User: How does the starting nanobody sit on its target, a gamma-butyrobetaine hydroxylase-like N-terminal domain-containing protein from Planctomycetia?

Target: MALSLDRIEGTTMTPSAINRHDDIKQLQVVWPDGLDVMVSYRQVRLECHCAHCVDEWTGKPLLDPDTVPLDVAIEKLELRGNYAIKISWTDGHDTGLYTWTRLAEITRNDDSSTI

Starting design: QVQLVESGGGPVEAGGSLRLSCAASGRTSYILDMAWFRQAPGKEREFLSVLRWGDGSTSIADSVKGRFTMSRDPAKITVYLQMNGLKPEDTAVYYCAANHFKLSDNGQTIGRYYDWGQGTQVTVSS

A model of the two together, with the target as the first chain:
């Protein structure tokens, strides 16, 4: 039920739900506007923007995609306050913090919803 | 979870004012927003106002716009509902609610959850 937050327009869109689907290695992100996206664990892992994965000065990728296993999975999912999730990956990478803005970039890409 | 305690209700004469308070405790770092609702006898629960916790911005229902305002004290993790120009039809139980994230016990799902206060009675006499 969208009781309260969804009545305030603007700023950062916040997920309604985030669900692990470990059997198919996909993360489901559900948004308040009805968008319901399944994205592979490997894609989410490759799109990590922590300082080990992306150069904070240039924005260039530091992560070599060939080092990420095809079958990479989530070892642990954690909430960080009201602003992000942290994912510990089975490849040993555990510095991945995904803000709601970052999840929107991954799951909504540059695709603007049409009315 | 988030515990919510409303206070400040009571009897008031028509045209009067009341200020309701709702103090939050517990897992307050996960709060997305806090809101006021009311429920009059024989009626469904009615949304009144919401405050986004991150920046304090508010929205208020048209039915009470101009008479009711919502505010907060972030140091006390408390929200307020200032009610002016009260009318007998404002008689209701007033509820505070908090919207927050919770990770399920098995670590598989994150969803939005709502905790509610016990309510505080406002009675407006003519």
């Amino acid at each position: 039920m969208a009781l309260s937050l969804d009545r305030i327009e603007g700023t950062t869109m916040t997920p309604s739900a985030i669900n692990r689907h470990d059997d198919i290695k996909q993360l489901q992100v559900v948004w308040p506007d009805g968008l319901d996206v399944m994205v592979s664990y490997r894609q989410v892992r490759l799109e990590c923007h922590c300082a080990h994965c992306v150069d904070e000065w240039t924005g260039k990728p530091l992560l070599d995609p060939d080092t990420v296993p095809l079958d990479v999975a989530i070892e642990k999912l954690e909430l960080r306050g009201n602003y992000a999730i942290k994912i510990s990956w089975t490849d040993g990478h555990d510095t991945g913090l995904y803000t709601w803005t970052r999840l929107a970039e991954i799951t909504r890409n540059d695709d603007s919803s049409t009315i | 979870q988030v515990q919510l305690v409303e206070s400040g209700g009571g009897p008031v004469e028509a045209g009067g004012s009341l200020r309701l308070s709702c103090a939050a405790s517990g897992r307050t770092s996960y709060i997305l927003d806090m809101a006021w609702f009311r429920q009059a006898p024989g009626k469904e629960r009615e949304f009144l106002s919401v405050l986004r916790w991150g920046d304090g911005s508010t929205s208020i229902a048209d039915s009470v716009k101009g008479r009711f305002t919502m505010s907060r004290d972030p140091a006390k993790i408390t929200v307020y509902l200032q009610m002016n120009g009260l009318k007998p039809e404002d008689t209701a139980v007033y509820y505070c609610a908090a919207n927050h994230f919770k990770l399920s016990d098995n670590g598989q799902t994150i969803g939005r959850y709502y905790d509610w206060g016990q309510g505080t009675q406002v009675t407006v006499s003519s």

Advisor: All structures and binding outcomes here come from computer prediction, not experiment. With each chain numbered sequentially, the nanobody's CDR3 pairs backbone to backbone with the target strand carrying Ile18 and Arg20. CDR1 hydrogen-bonds to target Asn82, while CDR2 and the framework meet the target's N-terminal stretch.

User: What does S59I/Y114W do? Ser59 in CDR2 grazes target Arg7 and Ile8, and Tyr114 in CDR3 rests on target Leu3.

Advisor: Predicted binding is improved, so this candidate becomes the parent. Ile59 packs against target Leu5 and Ile8, while Trp114 finds no consistent partner. The added hydrophobic contact may help, though neither replacement is tested alone.

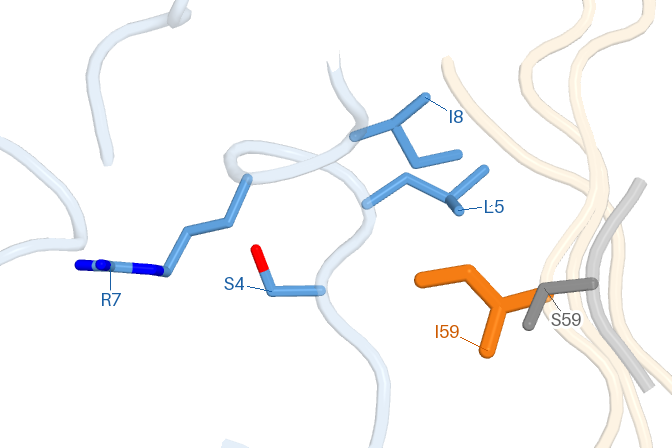
S59I beside target Leu5, Arg7 and Ile8, with the old side chain gray, the new one orange and target residues blue. In every panel, a dashed line is a polar contact in that particular model; the description keeps to bonds found in a majority of the models.

User: And I59S/R112N? Ile59 has that packing, while Arg112 in CDR3 forms a salt bridge with target Asp6 and contacts Thr14 and Ser16.

Advisor: Predicted affinity is much lower. Ser59 only brushes target Arg7, and Asn112 makes just a backbone hydrogen bond with Ser16. Losing both the packing and the charge pair probably contributes.

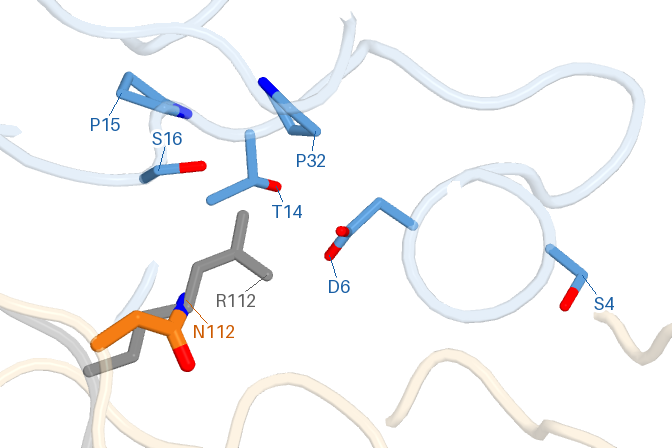
R112N near target Asp6, Thr14 and Ser16.

User: What about L51Y/I59W/I110E? Leu51 in CDR2 skims target Leu5, and Ile59 meets Leu5 and Ile8. Ile110 in CDR3 pairs with the target's Ile18 backbone and lies on Leu77 and Leu79.

Advisor: This is computed to be strongly unfavorable, and no reliable pose emerges. Burying a carboxylate against leucines could be costly, but the two bulky aromatics may also interfere.

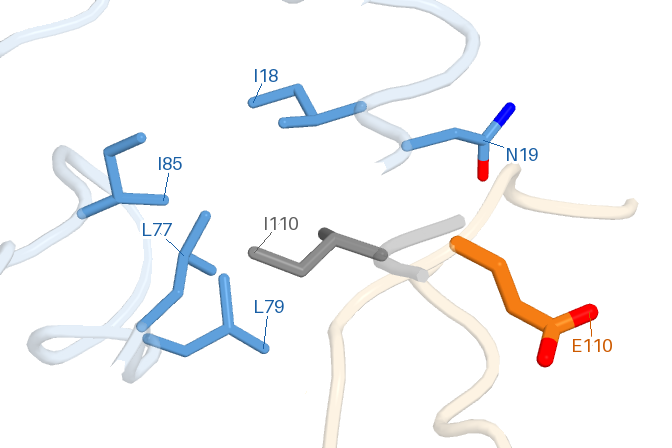
I110E near target Ile18, Leu77 and Leu79.

User: Does I59S/R112Q differ? Again Ile59 starts on target Leu5 and Ile8, and Arg112 on Asp6, Thr14 and Ser16.

Advisor: Predicted binding is reduced, though less than with asparagine. Ser59 has no lasting contact, but Gln112 hydrogen-bonds to the target backbone at Pro15 and Ser16. Its extra length may preserve more of arginine's role.

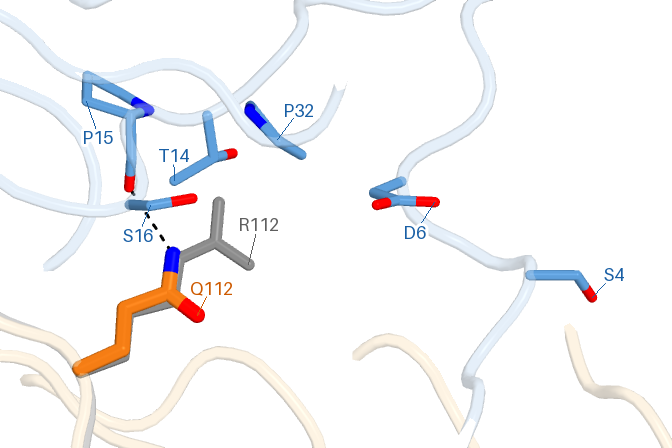
R112Q near target Asp6, Pro15 and Ser16.

User: What happens with D33F? In the parent, Asp33 in CDR1 hardly reaches target Leu5.

Advisor: It is predicted to be about neutral, so the parent stays. Phe33 rests on target Thr12, and binder Arg112 switches its salt bridge from target Asp6 to Glu9. Gains and losses seem to cancel.

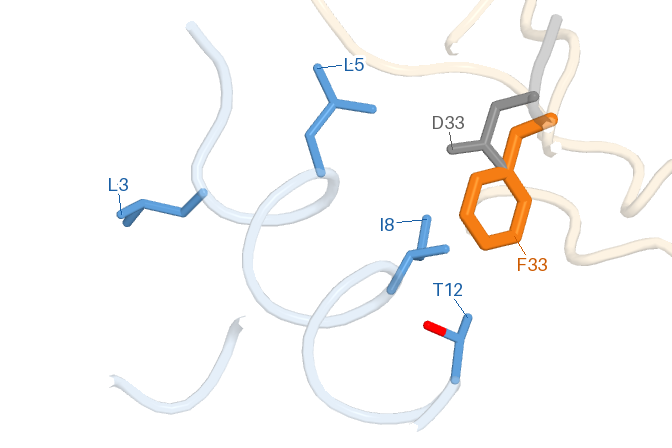
D33F near target Leu5, Ile8 and Thr12.

User: How about Y30G/I59S/Q108G? Tyr30 in CDR1 covers target Leu79 and Gly81, Ile59 touches Leu5 and Ile8, and Gln108 in CDR3 lies against Arg20, pairing with its backbone.

Advisor: The combination is expected to reduce affinity sharply, and its placement is uncertain. It removes packing at three sites, and the glycines may loosen their loops.

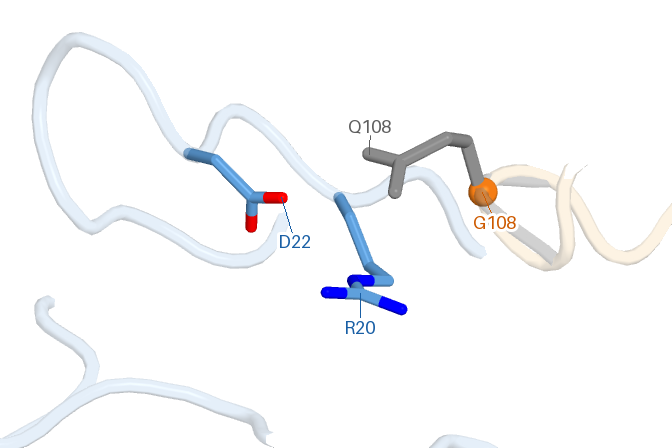
Q108G near target Arg20 and Asp22.

User: And R52Q? Arg52 in CDR2 leans on target Leu5 and forms a salt bridge with Asp6.

Advisor: Predicted affinity is lower. Gln52 only grazes the target from Ile8 to Thr11, and binder Val50 and Ile59 lose packing. The charge pair may have helped position this flexible-looking stretch.

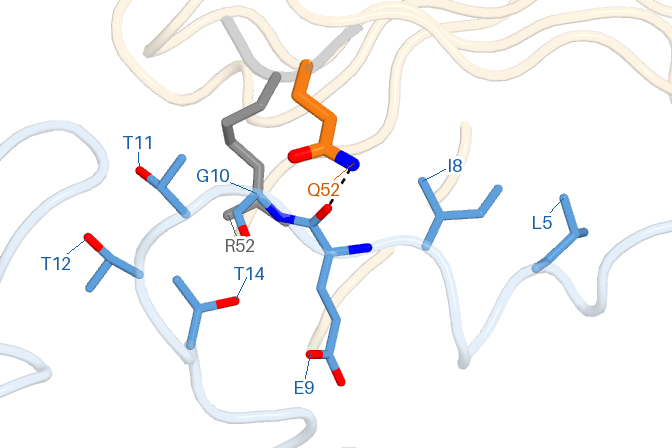
R52Q near target Leu5, Ile8 and Thr11.

User: What of R52S/I59S, where Arg52 contacts target Leu5 and Asp6, and Ile59 contacts Leu5 and Ile8?

Advisor: The pair is computed to be unfavorable. Neither serine keeps a stable contact, and binder Arg112 also loses its bridge to target Asp6. Serine is probably too short at these positions.

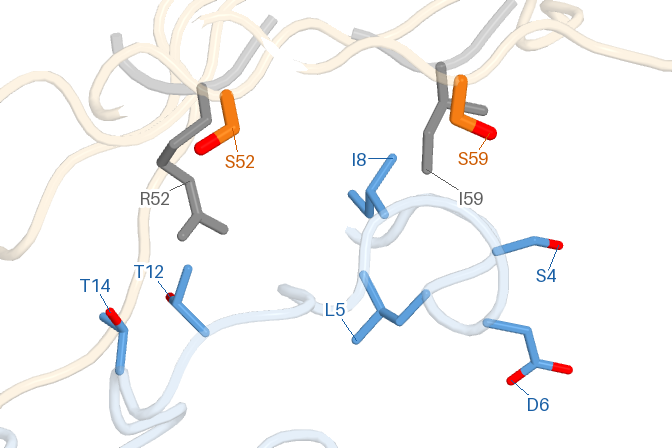
R52S/I59S near target Leu5, Asp6 and Ile8.

User: How does D33F/L51F/F101L fare? Asp33 and Leu51 each skim target Leu5, while Phe101 in CDR3 sits against target Leu79, Asn82 and Trp100.

Advisor: It is expected to enhance affinity and becomes the parent. Leu101 keeps those partners and adds target Thr14, Phe33 meets Glu9 and Thr12, and Phe51 has no regular contact. Leucine may fit the hydrophobic patch better. D33F alone was predicted to be neutral, but the credit cannot be assigned to one replacement.

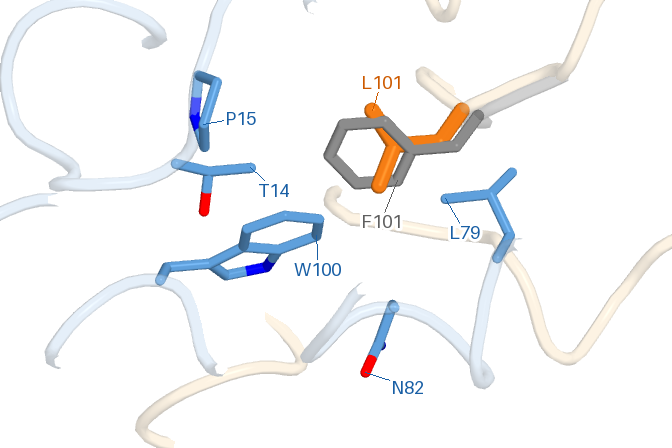
F101L among target Thr14, Leu79, Asn82 and Trp100.

User: What about L32Y/L101D/G107R? Leu32 in CDR1 touches target Thr14, Leu101 occupies that patch, and Gly107 in CDR3 hydrogen-bonds through its backbone to target Arg20.

Advisor: These are predicted to be highly deleterious, leaving no dependable pose. Aspartate would put charge into a hydrophobic site, and the new arginine could repel target Arg20, but the effects cannot be separated.

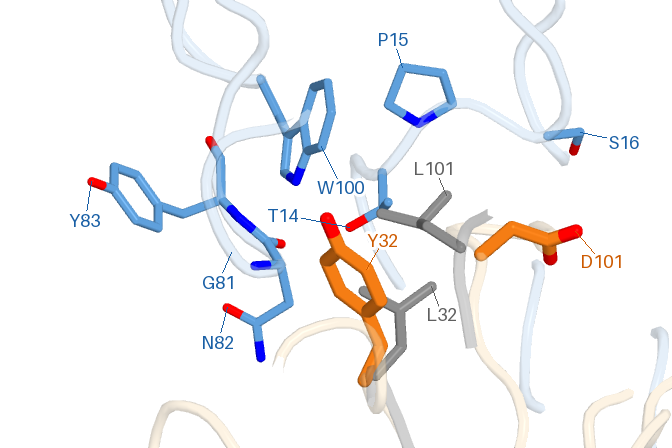
L101D and L32Y laid onto the parent's pose, near target Thr14, Asn82 and Trp100.

User: And Q108G/R112T/W114F? Gln108 lies along target Arg20. Arg112 now bridges to target Glu9 and contacts Thr12 and Thr14 through Ser16, while Trp114 touches Leu5 and hydrogen-bonds to Glu9.

Advisor: Predicted binding is greatly reduced, with no trustworthy pose. Threonine lacks arginine's charge and phenylalanine lacks the indole NH, so both links to target Glu9 probably disappear.

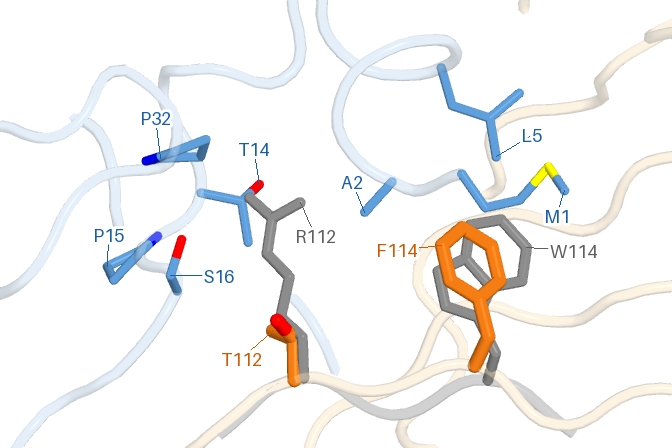
R112T and W114F near target Leu5, Thr14 and Ser16.

User: What does F33M do, given that Phe33 rests on target Glu9 and Thr12?

Advisor: Predicted affinity is higher, and this candidate is the new parent. Met33 packs on target Ile8 and Thr12, while binder Phe37 gains contact with Ile8 and binder Arg52 with Thr12. A flexible side chain may let this part of the target settle closer than a rigid ring does.

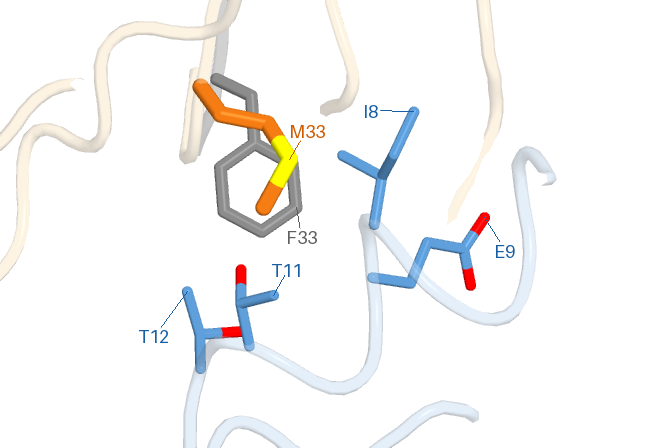
F33M near target Ile8, Glu9 and Thr12.

User: How about I110L/W114F? Ile110 contacts target Ile18, Leu77 and Leu79, and Trp114 spans target Leu5, Ile8 and Glu9, hydrogen-bonding to the last.

Advisor: This is computed to be very unfavorable. Leu110 keeps its backbone pairing but loses target Leu77, and Phe114 retains only Leu5. Although both replacements are conservative, side-chain shape or the indole hydrogen bond appears to matter.

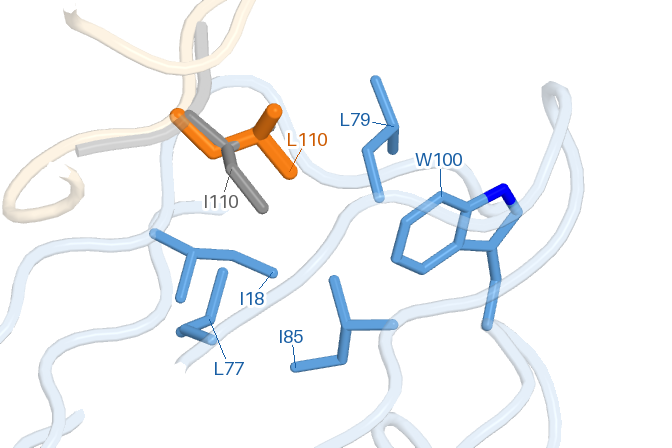
I110L near target Ile18, Leu77 and Leu79.

User: And L101S alone? Leu101 sits among target Thr14, Leu79, Asn82 and Trp100.

Advisor: It is expected to reduce affinity severely, and no convincing pose remains. A small polar side chain likely leaves the patch uncovered, consistent with the earlier aspartate candidate.

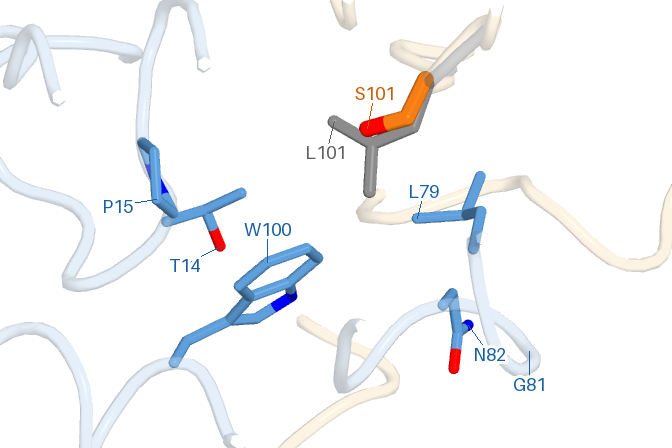
L101S near target Thr14, Leu79, Asn82 and Trp100.

User: What happens with M33H/L103V? Met33 touches target Ile8 and Thr12, and Leu103 in CDR3 touches target Leu77.

Advisor: Predicted binding is reduced. His33 trades its packing for a hydrogen bond to target Glu9, and Val103 contacts Leu79 instead of Leu77. The polar gain apparently fails to offset the lost packing.

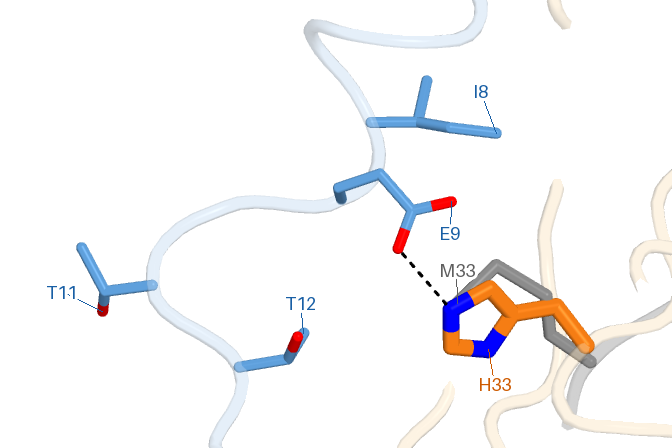
M33H near target Ile8, Glu9 and Thr12.

User: What about R112I? Arg112 lies against target Glu9 and Ser16 and hydrogen-bonds to Thr12 and the backbone of Thr14 and Ser16.

Advisor: The replacement is predicted to be strongly deleterious. Ile112 only rests on target Ser16, and binder Met33 and Phe37 lose target Ile8. Arginine's reach and hydrogen-bond donors probably hold this region together.

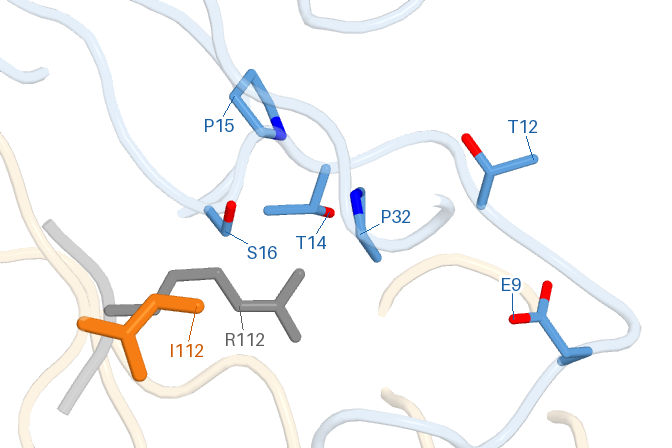
R112I near target Glu9, Thr12, Thr14 and Ser16.

User: Which design is best overall?

Advisor: The F33M candidate, which carries D33M/L51F/S59I/F101L/Y114W relative to the start. Its predicted binding is greatly improved, and its interface is modelled with confidence.

Final design: QVQLVESGGGPVEAGGSLRLSCAASGRTSYILMMAWFRQAPGKEREFLSVFRWGDGSTIIADSVKGRFTMSRDPAKITVYLQMNGLKPEDTAVYYCAANHLKLSDNGQTIGRYWDWGQGTQVTVSS

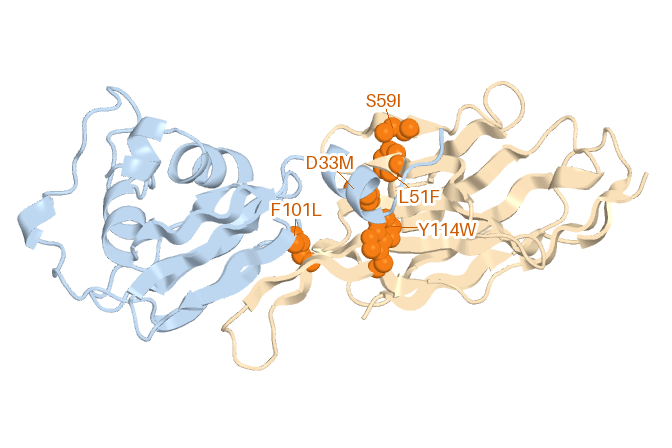
The whole final complex, with the target pale blue, the binder pale orange and side chains that differ from the start as orange spheres.

User: What does this target want from a binder?

Advisor: The predictions favor hydrophobic cover for the target's Leu77, Leu79 and Trp100, supplied by binder Leu101, Leu103 and Ile110. Backbone hydrogen bonds to target Ile18, Arg20 and Asn82 frame that patch.

Along the target's helical N-terminal stretch, they favor flexible Met33 against Ile8 and Thr12, and Trp114 covering Leu5 and Ile8 while hydrogen-bonding to Glu9. Binder Arg112 supplies a long donor reaching target Thr12 and the Thr14 backbone. Binder Arg52 and Ile59 are also worth keeping, although their partners shift between models.

The clearest things to avoid are a small polar residue at binder position 101 and shorter, uncharged ones at 52 and 112. Acids facing the hydrophobic patch, glycines at 30 or 108, and phenylalanine at 114 also look unfavorable, but that evidence comes only from combined replacements.